Side-chain changes in a nanobody directed at a Brassica TFIIS/CRSP70 domain protein

The target was a Brassica transcription elongation factor TFIIS/CRSP70 N-terminal sub-type domain-containing protein, or possibly one domain of it: MKSWGFYHSSNPKPPERINKRRKNKMKDLIDAAIKSTRSPSGVDRCVDLLIRLKSLSLSVKDILYFSKSIFKLETLRRHRNPKIREVSQSLFTSLLKTLYSQ

The starting binder was a 122-residue nanobody, numbered sequentially rather than by an antibody scheme: QVQLQESGGGLVQAGGSLRLSCAVSGSLFDLLNHGWYRQAPGKQREFVASISDGGSTNYRDSVKGRFTISRDNAKNTVYLQMNSLKPEDTAVYYCNAYALLGALGGFLLEYWGQGTQVTVSS

Predicted starting complex, target first:
């Protein structure tokens, strides 16, 4: 059970809310990158979102947990736009490096 | 840094029971699939049982009804309960943990233990 409503200290957020919020932010970032590819005007936003996703330096645990969402991004490595291809390949290379380094 | 360590092997008479344990270090246990394999002298390693990260199980036909795989996510441990043991169950038993990452070209993340001997005498 999520404890969203049980933490009422004036400033600090409860640990469960923080963890849920971080997980939601990661999912939202991945979903936004996918959505941005559905229109030609979304290229620059997609590139920006992929760069931001790479900067989070996902752990092996993150990769396992978000593997279904990451799978939706995999086709971007063959995207017709060269900027999207380059950034998505860079992202997936970094994910593989993380998996091999453990 | 996932490491797997089997225990619970030994010598048992036919019809007896053993419970194998596999302790898995690190934080990935809940996200991995786990299994047991065995290898008798002069034979290829063969599948025995598996349990997915969601708890679905699968068994080699020759052990169905006699062996039960289970996982305890709180203890990061996989078990193989072996009942009605037969001499043909004699082998080194290995535990295994894995994830197949389709998103990364089918990358197989895989870990193996060192094995524990099970000897079933008649």
């Amino acid at each position: 059970m999520k404890s969203w409503g049980f933490y009422h200290s004036s400033n600090p957020k409860p640990p469960e809310r923080i963890n849920k919020r971080r997980k939601n932010k990661m999912k939202d970032l991945i979903d936004a990158a996918i959505k941005s590819t559905r229109s030609p005007s979304g290229v620059d936003r997609c590139v920006d979102l992929l760069i931001r996703l790479k900067s989070l330096s996902l752990s092996v645990k993150d990769i396992l947990y978000f593997s279904k969402s990451i799978f939706k991004l995999e086709t971007l490595r063959r995207h017709r736009n060269p900027k999207i291809r380059e950034v998505s390949q860079s992202l997936f290379t970094s994910l593989l490096k993380t998996l091999y380094s453990q | 840094q996932v490491q797997l360590q089997e225990s619970g092997g030994g010598l048992v008479q036919a019809g007896g029971s053993l419970r194998l344990s596999c302790a898995v270090s690190g934080s990935l246990f809940d996200l991995l699939n786990h299994g047991w394999y065995r290898q008798a002298p002069g034979k290829q390693r063969e599948f025995v049982a598996s349990i997915s990260d969601g708890g679905s199980t699968n068994y080699r036909d020759s052990v169905k009804g006699r062996f039960t795989i289970s996982r305890d996510n709180a203890k990061n441990t996989v078990y193989l309960q072996m009942n009605s043991l037969k001499p043909e169950d004699t082998a080194v038993y290995y535990c295994n943990a894995y994830a197949l990452l389709g998103a990364l070209g089918g990358f197989l993340l895989e870990y193996w233990g060192q094995g524990t001997q099970v000897t079933v005498s008649s």

The site was a largely hydrophobic, helical surface. The binder's CDR1 loop lay against target Val60, Lys61 and Leu64, while CDR3 covered target Leu64, Ile70, Phe71 and several residues between Phe92 and Gln102. All structures and binding outcomes were predicted by a model, and none was measured. Each mutant was built from and compared with the best design so far, termed the reference. Residues belong to the binder unless assigned to the target.

1. Ala99Arg/Glu110Gln replaced a CDR3 alanine that grazed target Leu64 and a glutamate without lasting contacts. Binding held steady in the model, and the reference stayed. Arg99 hydrogen-bonded to target Ser67 and the Leu64 backbone, but Ala103 and Leu104 lost packing as the pose shifted, perhaps cancelling the gain.

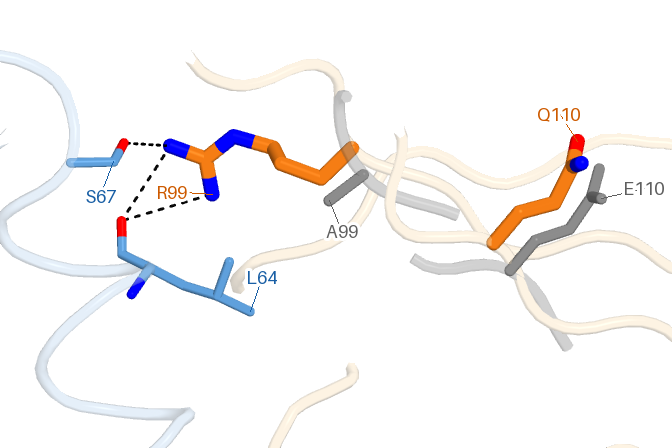
Ala99Arg/Glu110Gln beside target Leu64 and Ser67, with old side chains gray, new ones orange and target residues blue. Only one of the repeated predictions is pictured each time, with dashes for its possible hydrogen bonds; the text follows the consensus of the predictions, so the two can differ.

2. Leu31Lys/Leu101Ile altered two leucines, the first against target Lys61 and Leu64, the second against target Leu64 and Leu99. The computed verdict was strongly detrimental. No reliable pose emerged, though repulsion between Lys31 and target Lys61 may have contributed.

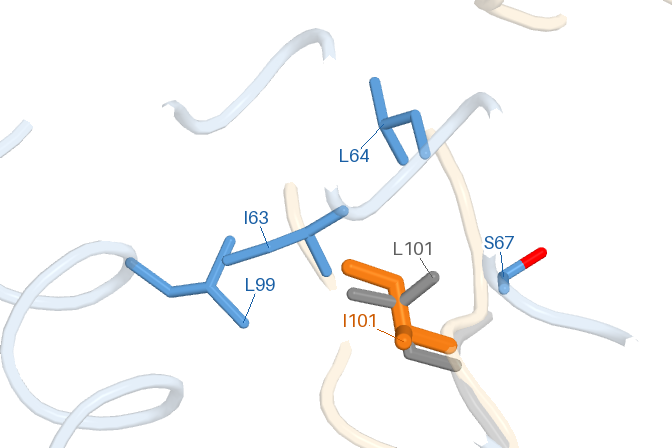
Leu101Ile with target Ile63, Leu64, Ser67 and Leu99.

3. Ser27Gln/Phe107Ile changed a serine brushing target Lys61 and a ring resting on target Leu96, Leu99 and Tyr100. Recognition was predicted to deteriorate. Ile107 missed target Leu99, and Tyr111 lost its hydrogen bond to target Gln102, suggesting that isoleucine was too short for this patch.

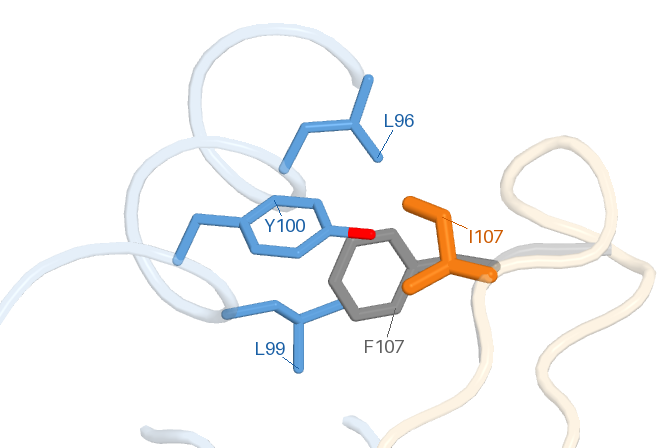
Phe107Ile with target Leu96, Leu99 and Tyr100.

4. Leu101Phe/Ala103Phe enlarged two CDR3 residues, the leucine touching target Leu64 and Leu99 and the alanine touching target Ile70 and Phe71. Modelled binding was stronger, and this mutant became the reference. Phe101 added target Ile63, while Phe103 added target Ser67, Glu74 and Phe92. The rings probably filled the surface more completely, outweighing some contacts lost elsewhere, but neither was tested alone.

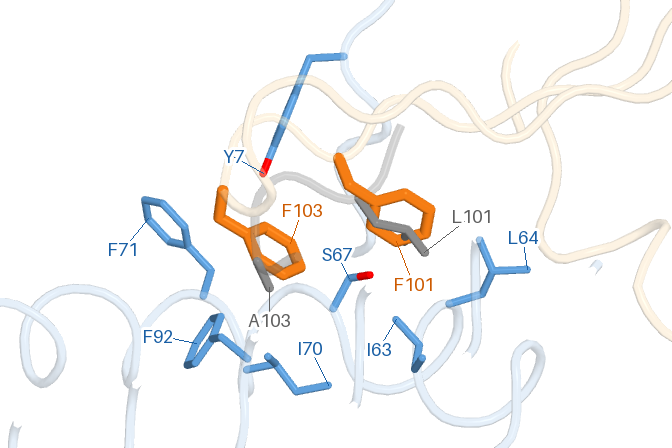
Leu101Phe/Ala103Phe, superimposed, with target Ile63, Leu64, Ile70, Phe71 and Phe92.

5. Phe103Asp/Tyr111Arg put charges in place of the ring lying on target Ile70, Phe71 and Phe92 and a tyrosine skimming target Gln102. Binding dropped sharply, according to the model. The binder could not be placed confidently, plausibly because aspartate suited neither the nonpolar patch nor nearby target Glu74.

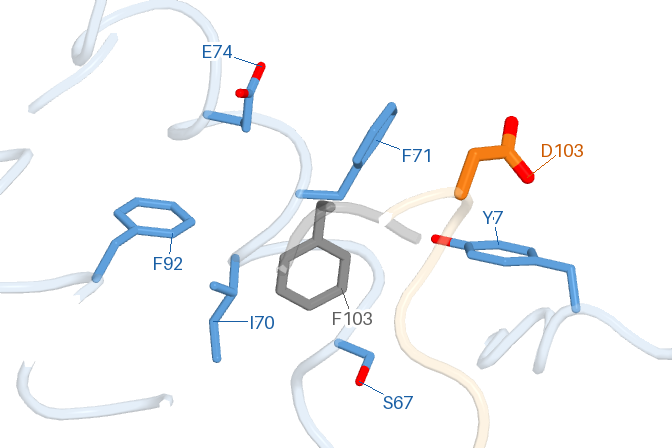
Phe103Asp, superimposed, with target Ile70, Phe71, Glu74 and Phe92.

6. Tyr98Asn/Leu100His exchanged a tyrosine with no regular partner and a leucine touching target Tyr7. The model judged this inconsequential, and the reference was kept. Neither new residue held a contact, implying that packing on target Tyr7 mattered little.

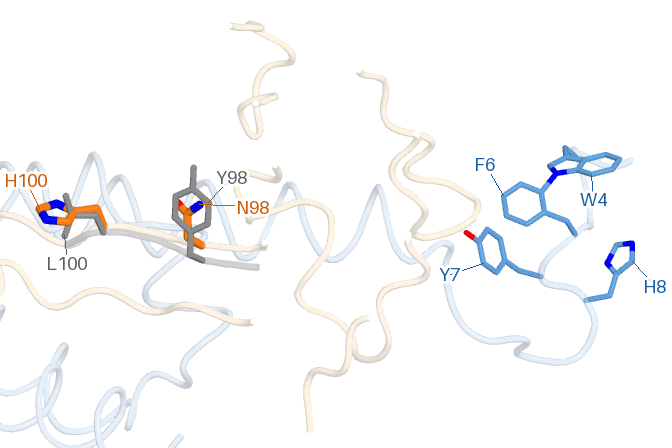
Tyr98Asn/Leu100His with target Trp4, Phe6, Tyr7 and His8.

7. Leu31Ile/Asp53Ser altered the leucine seated on target Lys61, Leu64 and Tyr65 and a CDR2 aspartate grazing target His8. Recognition was expected to deteriorate severely. No dependable pose resulted. Isoleucine branches nearer the backbone and may have fitted poorly, although losing Asp53 could also have mattered.

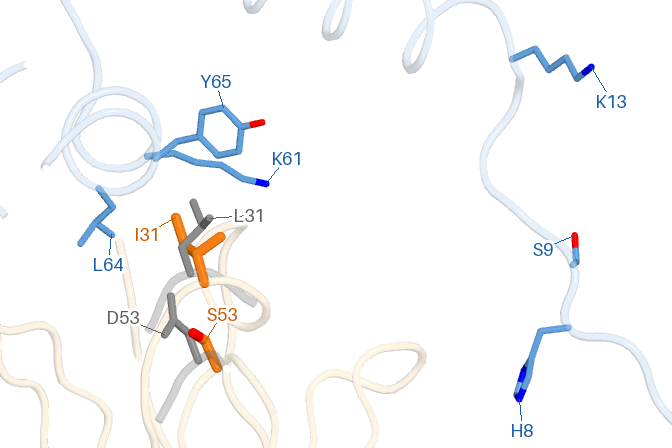
Leu31Ile/Asp53Ser with target His8, Lys61, Leu64 and Tyr65.

8. Ser27Trp/Leu28Asp/Leu100Ile/Glu110Phe replaced, respectively, a light contact with target Lys61, packing on target Lys61 and Leu64, packing on target Tyr7, and an unengaged glutamate. Predicted binding was far weaker than for the reference. The pose was uncertain, but a charge against target Leu64 was a plausible cause.

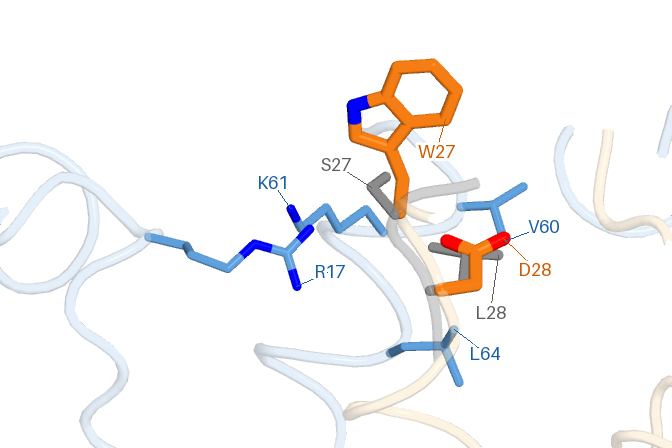
Ser27Trp/Leu28Asp, superimposed, with target Val60, Lys61 and Leu64.

9. Leu100Tyr/Phe107Val changed the leucine on target Tyr7 and the ring on target Leu96, Leu99 and Tyr100. Binding fell in the model. The new tyrosine made no lasting contact and Val107 only skimmed the ring's former partners, again suggesting insufficient reach.

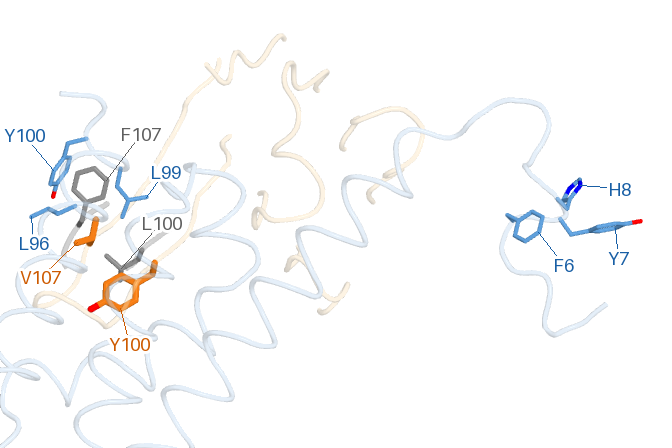
Leu100Tyr/Phe107Val with target Tyr7, Leu96, Leu99 and Tyr100.

10. Ser27Gly/Leu100Asn/Phe101Tyr/Leu109Asp affected the residues beside target Lys61 and Tyr7, the ring on target Ile63, Leu64 and Leu99, and a leucine on target Leu64 and Gln102. The predicted effect was highly detrimental. No trustworthy pose was found, possibly because burying a hydroxyl and a carboxylate around target Leu64 was costly.

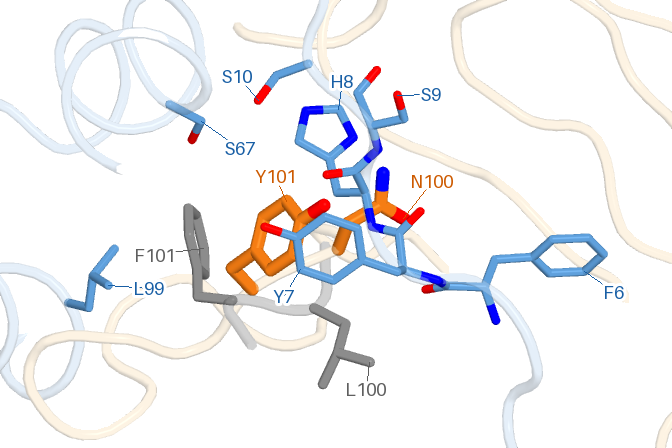
Leu100Asn/Phe101Tyr, superimposed, with target Tyr7, Ser67 and Leu99.

11. Ser27Glu/Leu31Asn replaced the serine near target Lys61 and the leucine on target Lys61, Leu64 and Tyr65. With these changes, recognition was predicted to worsen. Glu27 merely grazed target Lys61, and Asn31 retained only target Leu64, so a polar amide seemed unable to reproduce leucine's packing.

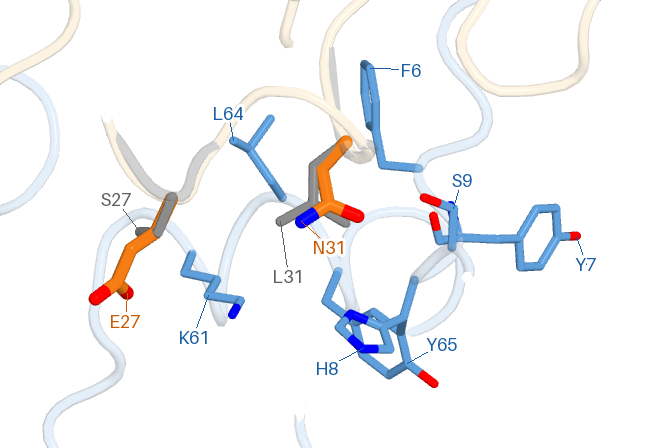
Ser27Glu/Leu31Asn, superimposed, with target Lys61, Leu64 and Tyr65.

12. Asp30Leu/Phe101Trp changed a CDR1 aspartate just reaching target Lys13 and the ring on target Ile63, Leu64 and Leu99. Computed binding strength lay far below the reference's. The model offered no convincing pose. Tryptophan may have been too bulky, or the aspartate's charge useful.

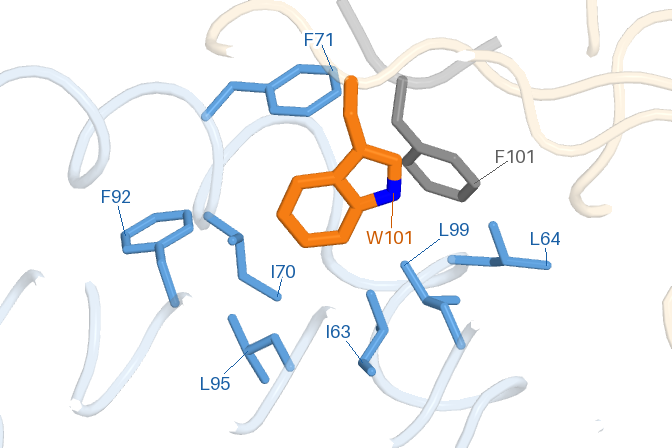
Phe101Trp with target Ile63, Leu64, Ile70 and Leu99.

13. Asp53His/Phe103Gly/Phe107Tyr/Tyr111Arg altered light contacts with target His8 and Gln102, together with the rings over target Phe71 and Leu99. Binding dropped steeply in the model. Placement was unreliable, and removing the Phe103 side chain probably left its hydrophobic patch uncovered.

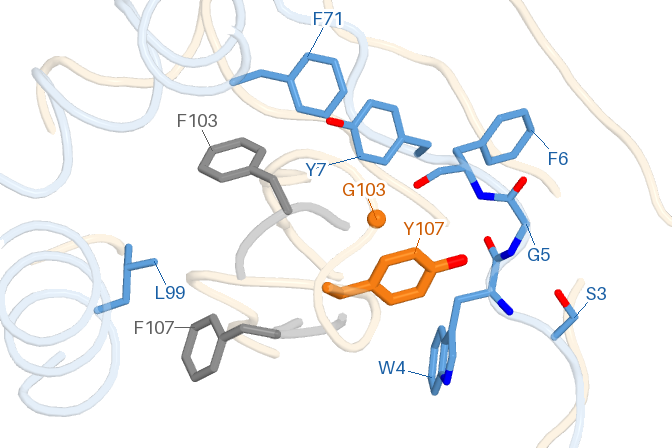
Phe103Gly/Phe107Tyr, superimposed, with target Tyr7, Phe71 and Leu99.

14. Asp30Leu/Leu31Tyr replaced the aspartate near target Lys13 and the leucine on target Lys61, Leu64 and Tyr65. The model's verdict was strongly unfavorable. Tyr31 kept those partners, Leu30 had none, and Phe103 lost target Ser67. These modest differences did not explain so large a decline.

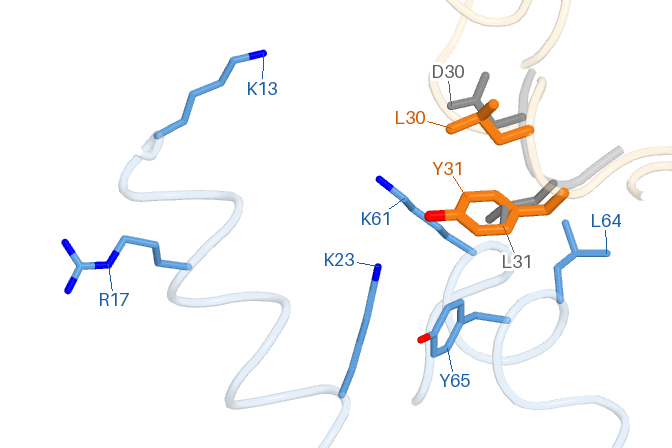
Asp30Leu/Leu31Tyr with target Lys13, Lys61, Leu64 and Tyr65.

15. Asn58Phe/Phe107Ile changed an unengaged CDR2 asparagine and the ring on target Leu96, Leu99 and Tyr100. Recognition was expected to deteriorate. Phe58 found no partner and Ile107 again missed target Leu99, supporting the inference that this position needed a ring's reach.

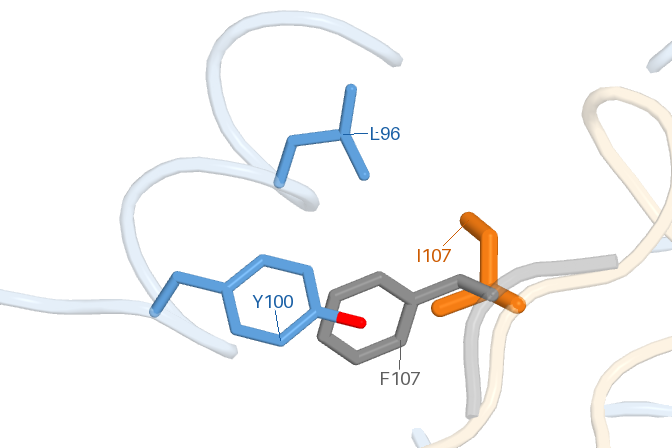
Phe107Ile, superimposed, with target Leu96 and Tyr100.

16. Asp53Leu/Asn58Asp/Leu100Gln/Glu110Phe involved peripheral residues: Asp53 brushed target His8, Leu100 touched target Tyr7, and the others lacked stable contacts. Predicted binding was much weaker than for the reference. No reliable pose formed, and the earlier contacts offered no clear explanation.

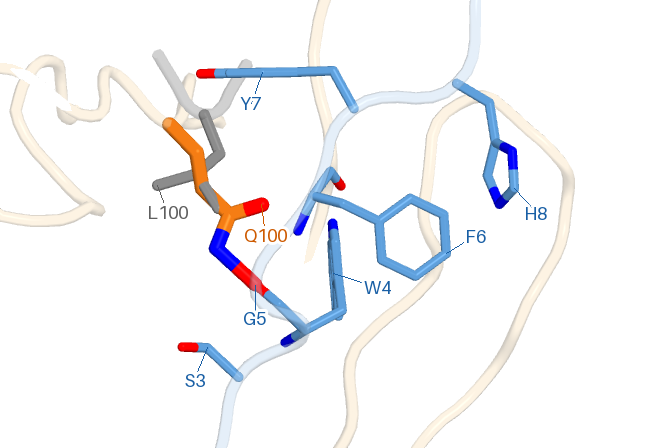
Leu100Gln with target Trp4, Phe6, Tyr7 and His8.

17. Leu100Ala/Phe103Tyr/Phe107Tyr/Tyr111Asp added hydroxyls to the rings over target Phe71 and Leu99 and replaced the residues beside target Tyr7 and Gln102. Modelled binding fell greatly. The pose remained unresolved; a hydroxyl at position 103 may have suited the nonpolar patch poorly, but its effect was not isolated.

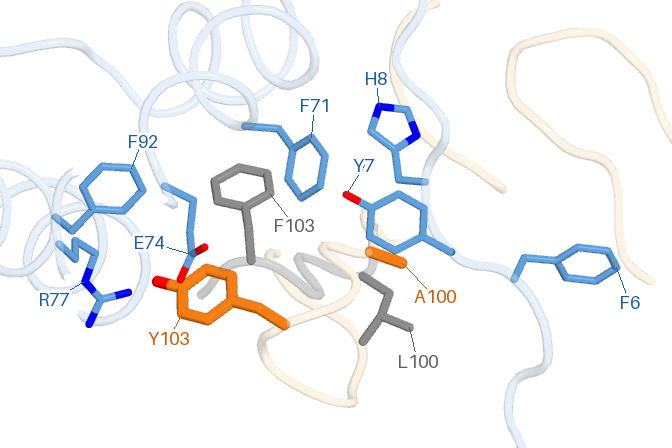
Leu100Ala/Phe103Tyr, superimposed, with target Tyr7, Phe71, Glu74 and Phe92.

18. Ala99Arg/Gly105Asn replaced the alanine grazing target Leu64 and a CDR3 glycine without steady contacts. The computed verdict was beneficial, making this the reference. Arg99 packed against target Leu64 and hydrogen-bonded to target Ser67, Asn105 met target Leu96, and Leu104 regained target Leu95. Since mutant 1 also carried Arg99 without benefit, the gain may have depended on Asn105 or on the rings added since.

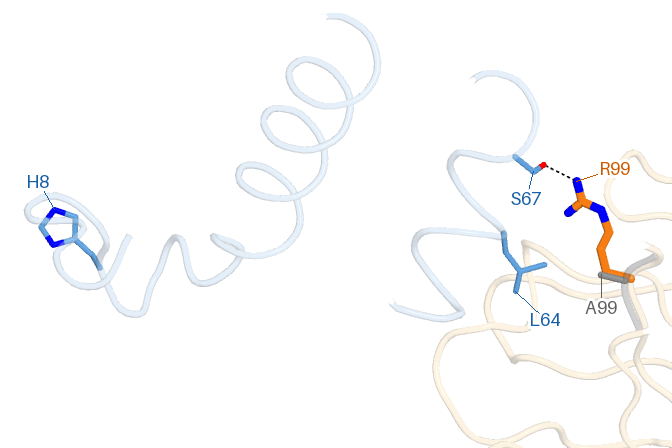
Ala99Arg with target His8, Leu64 and Ser67.

19. Asn33Asp/Gly102Pro/Gly106Asn/Phe107Tyr changed three residues without lasting contacts and the ring now resting on target Leu99 and Tyr100. Recognition was predicted to improve, and the changes were kept. Tyr107 preserved that packing and hydrogen-bonded to the backbone of target Leu99, although Arg99 lost its bond to target Ser67 and Phe103 lost target Phe92. The other new residues remained unengaged, but replacing glycines may have stiffened CDR3. Tyr107 also occurred in mutants 13 and 17, so any benefit from it presumably could not offset their other changes.

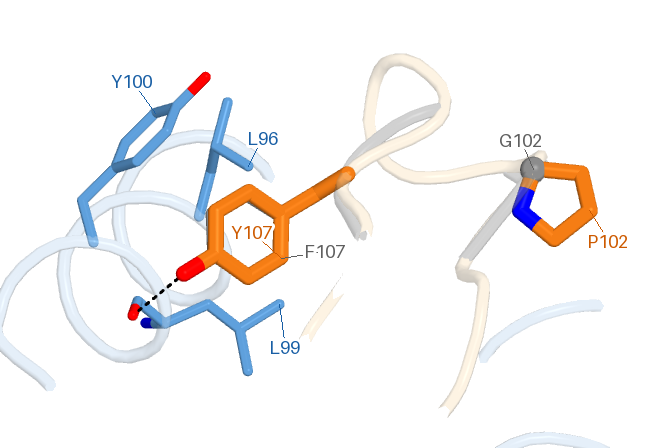
Gly102Pro/Phe107Tyr with target Leu96, Leu99 and Tyr100.

The best design was mutant 19, which also carried the changes of mutants 4 and 18. Its interface was modelled confidently, and it was predicted to bind far better than the starting nanobody.

Its sequence was: QVQLQESGGGLVQAGGSLRLSCAVSGSLFDLLDHGWYRQAPGKQREFVASISDGGSTNYRDSVKGRFTISRDNAKNTVYLQMNSLKPEDTAVYYCNAYRLFPFLNNYLLEYWGQGTQVTVSS

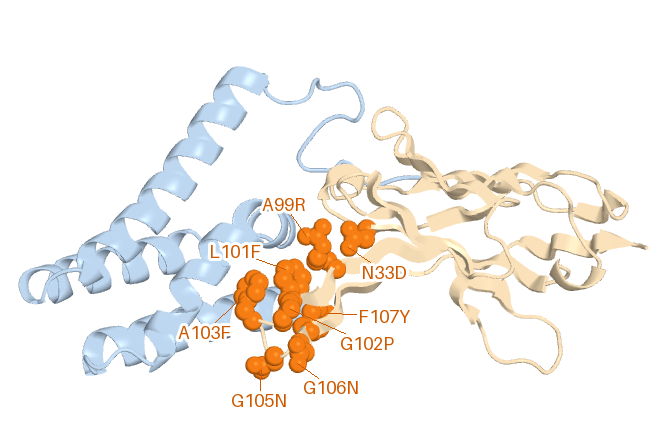
The final complex, with the target pale blue, the binder pale orange and side chains differing from the start as orange spheres.

Overall, the predictions favored broad hydrophobic coverage of the target's helices. Leu28, Leu31, Leu32, Phe101 and Leu109 surrounded target Leu64, joined by the long side chain of Arg99. Phe103 covered target Ile70 and Phe71, while Leu104 lay on target Phe92, Leu95 and Leu96, with Asn105 alongside. Position 107 favored an aromatic ring spanning target Leu99 and Tyr100, where tyrosine could add a backbone hydrogen bond.

The predictions disfavored mutants with aspartate at binder positions 28, 103 or 109, short branched residues at 107, or any tested replacement of Leu31, Phe101 or Phe103, including other aromatics. Mutants lacking Asp30 or Asp53 also fared poorly, despite the slight contacts of those residues. Because every mutant combined several changes, these preferences for individual positions remained inferences.